Q: The surface this binder covers is a patch of helices and loops on an ester cyclase from the Terrabacteria group.

The target sequence is MAGNESRNKETVRRFYEEVANQGRLELIDEMAVPDHVEHNPFPQQSQGAEGLKQRVTMVRAAFNPRFTIEHLIAEGDQVAVMWSNRGTHVGDWFGFAPTGKEINTHGVDIHLLRDGRLAEHWDVVDLLDFLTKVGVLPTPPATARSQR

The starting minibinder is MRMSQKELLEEYGLDVSDVVKTEKFKEFFPDVYYDDFDNVSDEDVEDFYEKADQLPEIALYALVAAALQ

This is the structural model for those sequences.
């Protein structure tokens, strides 16, 4: 059990470092199950490992990302990742034209693994924070902001 | 976890008429027509929110951005 968690953490760590950061999408074929399930798909993202490749491609095209794993916690077959992404808004992001601004976004991903391979994915990203920092939306009125 | 379109419009002080008049709304819903886009009926407001709830979250923000222009 402890060995599974350590192996699962290593698979997830490699996903961010080698796939997301370096663009080695071919590694997804060995790191993920073919029937990978995305619970928070981007517009027009397919399911499966091919969908995961699409997702990474979209993120890389929009942001030229540099993900850093801030916290990595495993329990059973699940791994939670708290990450930051220091990239640059260099490409279209679902209709938001590139601003050229540096980004510093944060989020949490949960991966379920099956036999050491990525099987399912969930995420939470503070989209409002990102969109306001790159200047494509104004900050909401102060009363809403102060209650966070 | 996901904010609804209604919650986002409330955060920005917008109503449905601000959104349905935008080009972004026409892009996302090219086959949707309401009787009065300036004074959206209660029935059409409900229909709009039902349709918006089917969009990915980023699209909800895109509608807000368009309405603020």
């Amino acid at each position: 059990m402890a060995g599974n968690e350590s192996r699962n953490k290593e698979t997830v760590r490699r996903f961010y470092e080698e796939v997301a950061n370096q663009g080695r999408l071919e590694l997804i074929d060995e790191m993920a199950v073919p029937d990978h399930v995305e619970h928070n798909p981007f517009p027009q993202q397919s399911q499966g490992a091919e969908g995961l490749k699409q997702r990474v491609t979209m993120v890389r095209a929009a942001f030229n990302p540099r993900f850093t794993i801030e916290h990595l916690i495993a329990e059973g077959d699940q791994v939670a990742v708290m990450w930051s992404n220091r990239g640059t808004h260099v490409g279209d992001w679902f209709g938001f034209a590139p601003t050229g601004k540096e980004i510093n976004t944060h989020g949490v991903d949960i991966h379920l693994l099956r036999d050491g391979r990525l099987a399912e994915h969930w995420d939470v990203v503070d989209l409002l924070d990102f969109l306001t920092k790159v200047g494509v939306l104004p900050t909401p009125p102060a009363t809403a902001r102060s209650q966070r | 976890m996901r904010m609804s379109q209604k919650e986002l419009l409330e955060e920005y002080g917008l109503d449905v008429s601000d959104v349905v008049k935008t080009e972004k709304f026409k892009e996302f819903f090219p086959d949707v027509y309401y009787d009065d886009f300036d004074n959206v009926s209660d029935e059409d407001v409900e229909d709009f929110y039902e349709k918006a709830d089917q969009l990915p979250e980023i699209a909800l923000y895109a509608l807000v951005a368009a309405a603020l222009q």

What is that surface like?

A: It is largely hydrophobic. A target helix supplies Leu127, Leu128 and Leu131. Around it lie loops carrying Phe42 and Pro43, the aromatic Trp93, Phe94 and Phe96, and a proline-rich stretch from Val136 to Pro141. All structures and outcomes here are computed predictions, judged at the interface, and none is measured.

Q: Substitutions are in the binder, and each candidate is compared with the parent, the best design so far. What does p.Glu11Leu do?

A: It ranks better and becomes the parent. The starting design has no reliable binding pose, whereas this one settles with Leu11, in the binder's first helix, against target Pro140. A leucine probably suits that nonpolar ring better than a charged carboxylate, which is costly to take out of water.

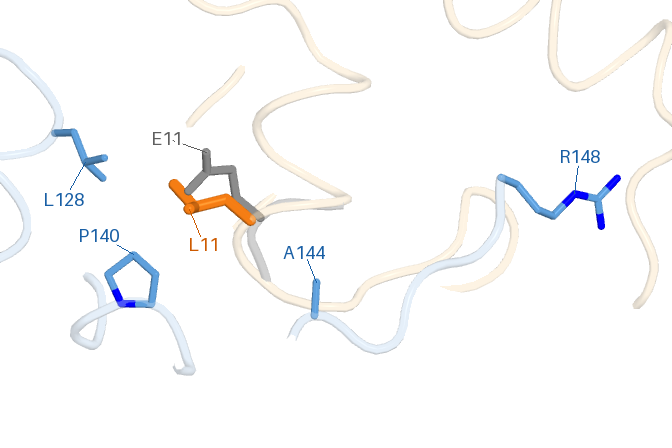
The p.Glu11Leu site near target Leu128, Pro140, Ala144 and Arg148, with the old side chain gray, the new one orange and target residues blue. Dashes in these pictures mark polar contacts in a single prediction; the discussion ignores those that don't recur across predictions.

Q: What about p.Tyr33Thr + p.Val45Ile + p.Ile58Met?

A: It ranks about level, so the parent stays. Ile58, in the binder's fifth helix, nestles among target Pro43, Trp93, Phe94, Phe96, Leu127 and Leu131. Methionine keeps much of this but loses Phe96 and Leu127. Binder Pro56 gains target Phe42, while binder Ala62 loses Phe96, so the changes may offset each other. Loop position 33 stays off the target, and Ile45 only grazes target Arg148.

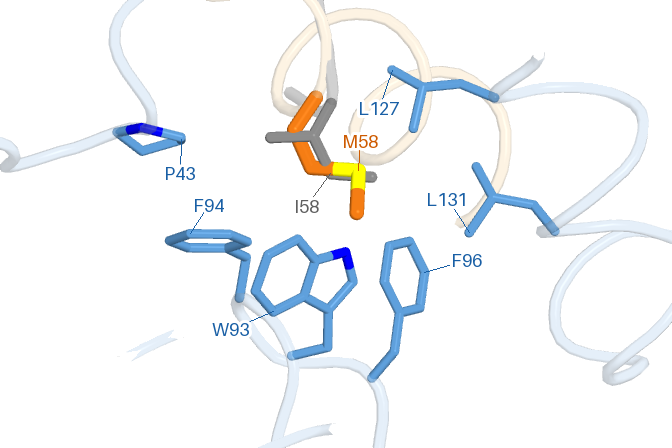
The p.Ile58Met site with target Pro43, Trp93, Phe94, Phe96, Leu127 and Leu131.

Q: And p.Leu14Tyr + p.Ile58Tyr + p.Tyr61Val?

A: This is a large predicted loss, with no dependable pose left. In the parent, Leu14 has no regular contact, but Tyr61 in the fifth helix spreads across target Leu127, Leu128, Leu131 and Leu137. Valine would cover much less of that surface, and a rigid tyrosine may crowd the space around position 58. Their effects cannot be separated.

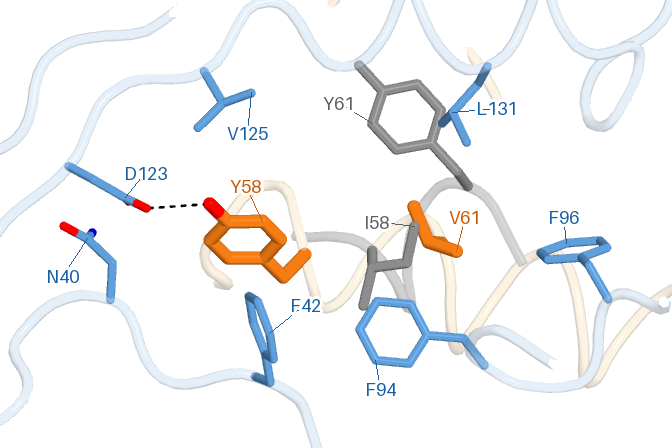
The p.Ile58Tyr and p.Tyr61Val sites with target residues including Phe42, Phe94, Phe96 and Leu131.

Q: How does p.Val40Leu fare?

A: Predicted affinity is essentially unchanged, and the substitution is dropped. Neither side chain at this binder loop position keeps contact with the target, so the extra carbon apparently has nothing to cover.

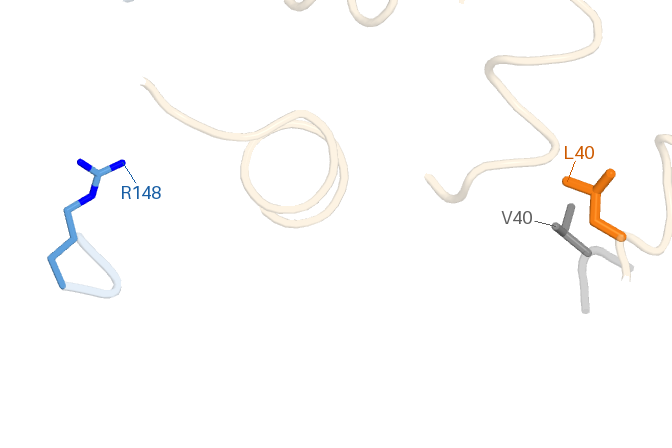
The p.Val40Leu site with target Arg148.

Q: What happens with p.Asp15Glu + p.Ile58Leu + p.Leu68Asn?

A: That candidate scores below the parent. Leu58 loses target Phe96 and Leu131, and binder Ala62 also slips off Phe96. Further along the fifth helix, Leu68 rests on target Pro138, which the shorter, polar asparagine only brushes. Loop position 15 gives up a faint contact with target Arg148. Thinner hydrophobic packing is a plausible cause, though no substitution is isolated.

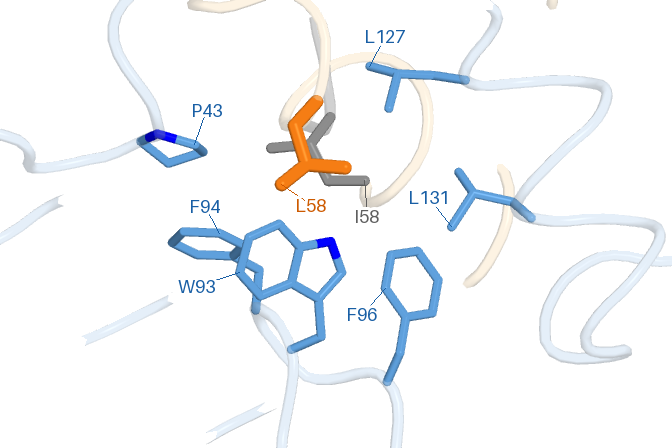
The p.Ile58Leu site with target Pro43, Trp93, Phe94, Phe96, Leu127 and Leu131.

Q: What comes of p.Ile58Met + p.Ala62Leu + p.Gln69Met?

A: Predicted affinity rises sharply, and this becomes the parent. The pose shifts, with Met58 now against target Phe42, Pro43, Trp93, Leu127 and Leu131. It leaves Phe94 and Phe96, but Leu62, a helical turn away, covers both, where alanine reached only Phe96. Met69 at the binder's tip also meets Phe96, which glutamine did not. From the binder's third helix, Lys24 now hydrogen-bonds to the backbone of Phe94 and leans on Phe96, and Phe28 reaches Pro43.

The longer nonpolar side chains seem to cover the aromatic loop more fully. Met58 brought no gain in its earlier combination, so the credit belongs to the set.

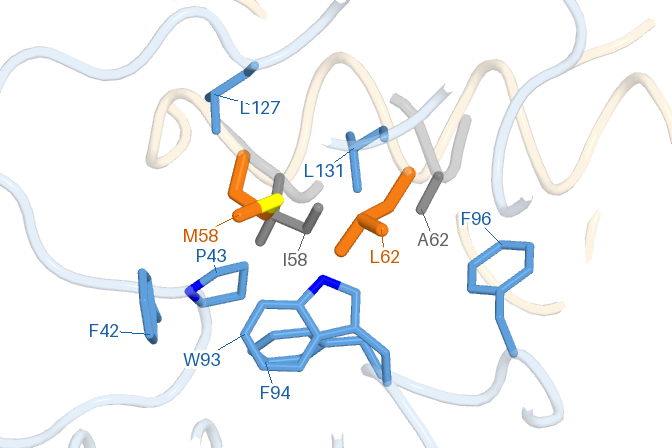
The p.Ile58Met and p.Ala62Leu sites with target Phe42, Pro43, Trp93, Phe94, Phe96, Leu127 and Leu131.

Q: Does p.Gln54Lys change anything?

A: It scores about the same and is not kept. Position 54, in the binder's fourth helix, has no lasting target contact with either residue, so the added charge appears to find no partner.

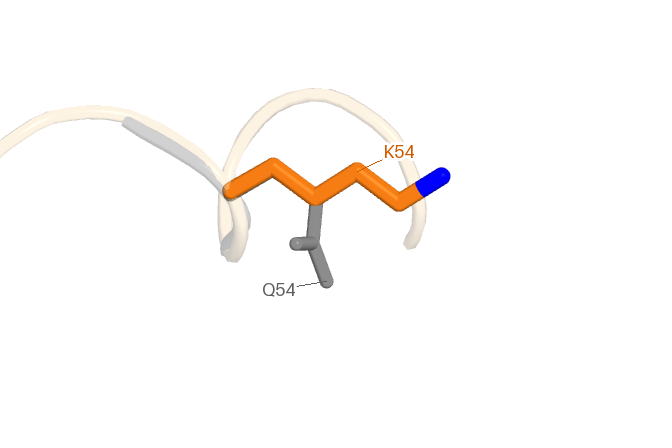
The p.Gln54Lys site, with no target residue close enough to be drawn.

Q: And p.Gln5Glu?

A: This one is expected to be a weaker binder, so the parent stands. Neither residue at this first-helix position engages the target. Elsewhere, binder Pro56 loses target Pro43 and binder Tyr61 loses target Leu137, but the contacts do not explain how the new charge would cause that.

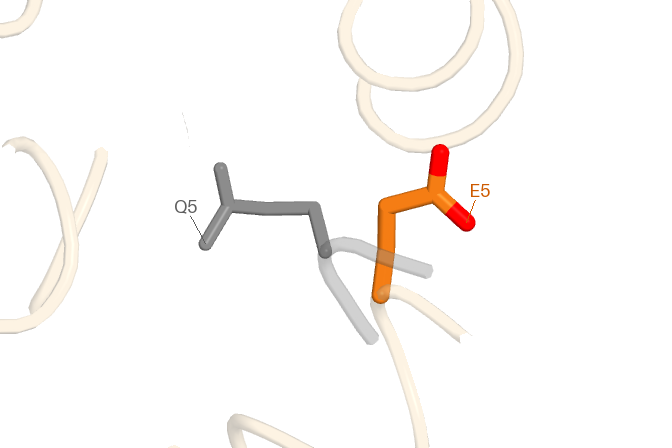
The p.Gln5Glu site, with no target residue near enough to show.

Q: How about p.Glu10Trp + p.Phe28His + p.Ala65Lys?

A: It ranks far worse, and its pose is uncertain. The parent's Ala65, in the fifth helix, sits against target Phe96, Val136 and Leu137, a nonpolar niche that would probably resist a long, charged lysine. Histidine also puts a more polar ring where Phe28 meets target Pro43. Glu10 has no stable contact to lose.

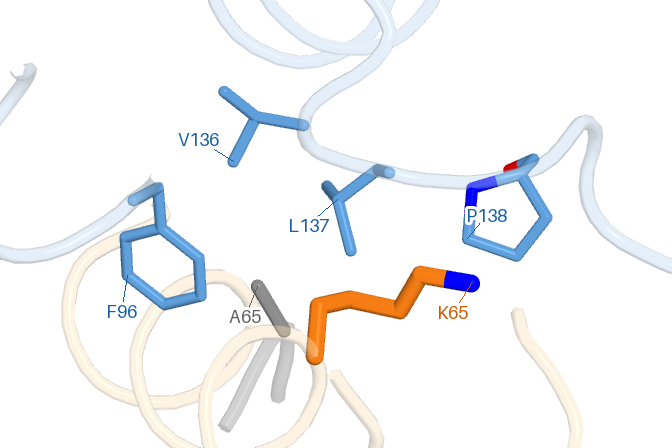
The p.Ala65Lys variant laid onto the parent's pose, with target Phe96, Val136, Leu137 and Pro138.

Q: What does p.Leu60Ile give?

A: There is no real predicted gain or loss, and Leu60 stays. Although it belongs to the fifth helix, neither isomer holds a contact with the target, which likely explains the indifference.

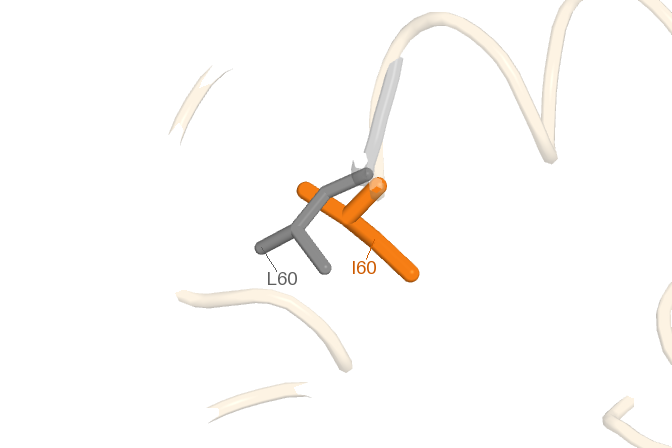
The p.Leu60Ile site, with no target residue within drawing range.

Q: What about p.Tyr61Trp + p.Leu62Trp + p.Ala65Tyr?

A: Predicted affinity falls steeply, and no convincing pose remains. These positions already face the target closely: Tyr61 on its leucines, Leu62 on its Phe94 and Phe96, and Ala65 in its niche. Enlarging them all probably overfills the interface, even though aromatic rings suit a hydrophobic surface chemically.

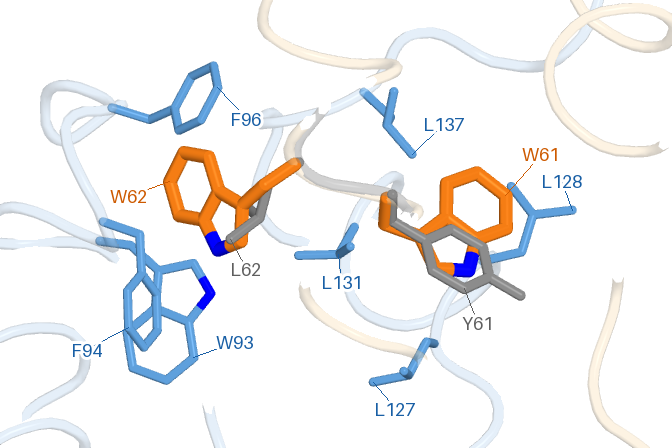
The p.Leu62Trp and p.Tyr61Trp sites laid onto the parent's pose, with target residues including Phe94, Phe96, Leu128 and Leu131.

Q: And p.Leu11Ile + p.Pro56Tyr + p.Leu68Ile?

A: The candidate scores far below the parent and cannot be placed reliably. Binder Pro56, in the loop before the fifth helix, lies on target Phe42 and Pro43, and tyrosine changes both its bulk and its backbone constraint. Isoleucine branches closer to the backbone than leucine, which might spoil the fit of Leu11 on target Pro140 and Leu68 on target Pro138. Any of these could contribute.

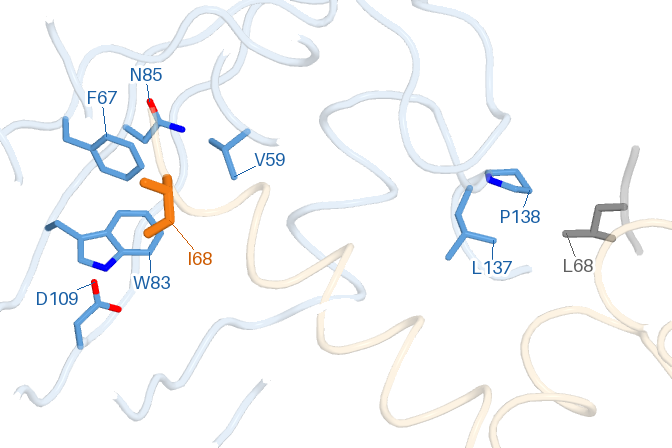
The p.Leu68Ile site laid onto the parent's pose, with target residues including Leu137 and Pro138.

Q: Where does p.Met58Val + p.Val64Met + p.Ala65Thr land?

A: It is expected to be a much weaker binder, with no settled pose. Valine probably cannot span the pocket that Met58 fills. Methionine adds length where binder Val64 already touches target Leu137, and threonine brings a branch and a hydroxyl into the niche around position 65.

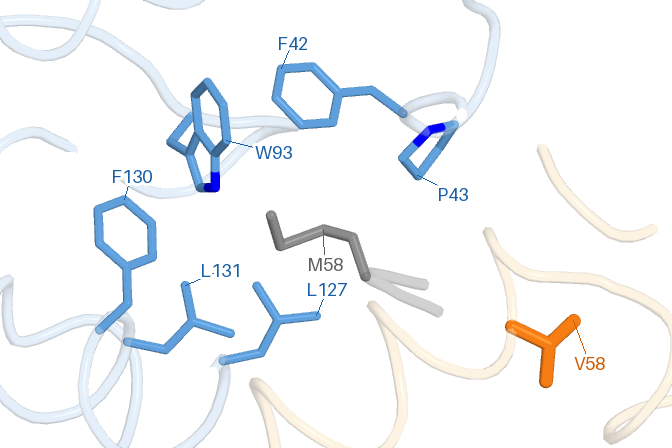
The p.Met58Val site laid onto the parent's pose, with target Phe42, Pro43, Trp93, Leu127, Phe130 and Leu131.

Q: What follows from p.Leu11Val + p.Tyr12Leu + p.Ala65Gly?

A: A large predicted loss follows, and the pose becomes unreliable. In the parent's first helix, Tyr12 lies against target Leu128, Leu137, Pro138 and Pro140 and hydrogen-bonds to the backbone of Pro138. Leucine has neither its ring nor its hydroxyl. Valine shortens the reach of position 11, while glycine removes the methyl at 65 and tends to loosen helices. All are plausible causes.

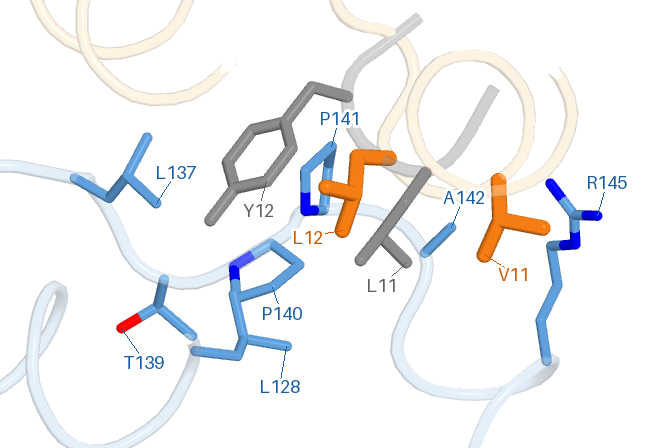
The p.Tyr12Leu and p.Leu11Val sites laid onto the parent's pose, with target residues including Leu128, Leu137 and Pro140.

Q: How does p.Glu10Tyr + p.Glu57Ala + p.Leu62Pro compare?

A: It ranks far worse, with no trustworthy pose. Proline at 62 likely distorts the fifth helix, besides removing the leucine that covers target Phe94 and Phe96. Alanine trims binder Glu57, which rests against target Leu127. The part played by position 10 is unclear.

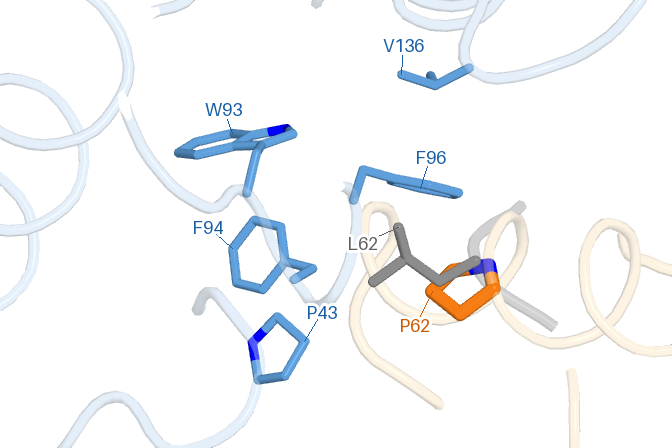
The p.Leu62Pro site with target Pro43, Trp93, Phe94, Phe96 and Val136.

Q: And p.Glu10Asp + p.Phe28Tyr + p.Phe29Leu?

A: It scores above the parent and replaces it. Tyr28 rests on target Pro43 just as phenylalanine did, while position 10 and loop position 29 remain without firm target contacts. The contacts therefore do not explain the gain, and no single substitution can be credited.

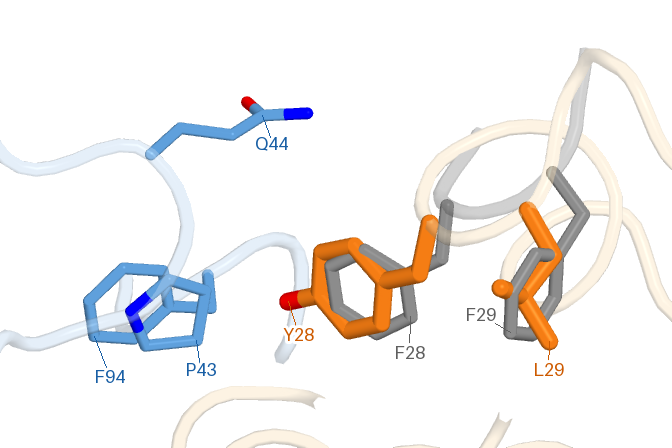
The p.Phe28Tyr and p.Phe29Leu sites with target Pro43, Gln44 and Phe94.

Q: Which design comes out best overall?

A: That one, which ranks far better than the start and has a confidently predicted interface. It carries p.Glu10Asp + p.Glu11Leu + p.Phe28Tyr + p.Phe29Leu + p.Ile58Met + p.Ala62Leu + p.Gln69Met.

Its sequence is MRMSQKELLDLYGLDVSDVVKTEKFKEYLPDVYYDDFDNVSDEDVEDFYEKADQLPEMALYLLVAAALM

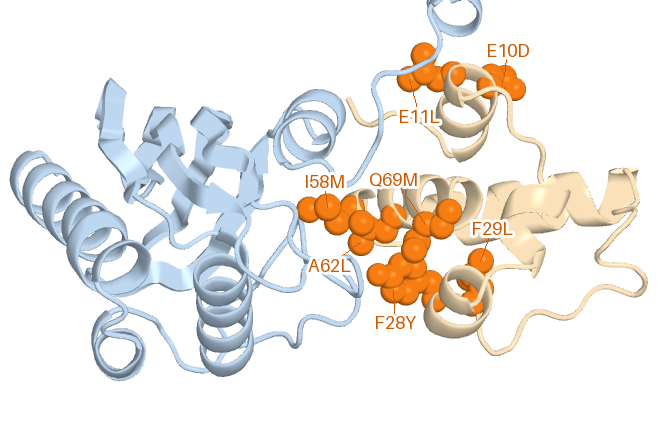
The whole final complex, with the target pale blue, the binder pale orange and side chains that differ from the start as orange spheres.

Q: So what does this target want from a binder?

A: The predictions favor a closely fitted hydrophobic face centered on the binder's fifth helix. Met58 fills the pocket by target Trp93, Tyr61 covers the target's leucines, and Leu62 and Met69 meet its aromatic loop. Small Ala65, with Val64 and Leu68, lines the stretch from target Val136 to Pro138.

At the edges, they favor binder Leu11 and Tyr12 against target Pro140, and binder Pro56 and an aromatic ring at 28 against target Pro43. Binder Tyr12 and Lys24 add hydrogen bonds to the target's backbone.

They disfavor crowding this face with large rings, shortening its main side chains, putting polar groups at 65 or 68, and placing proline within the helix, although those warnings come from combined substitutions. Changes away from the interface often do little, but as Glu5 shows, they can still lower predicted affinity.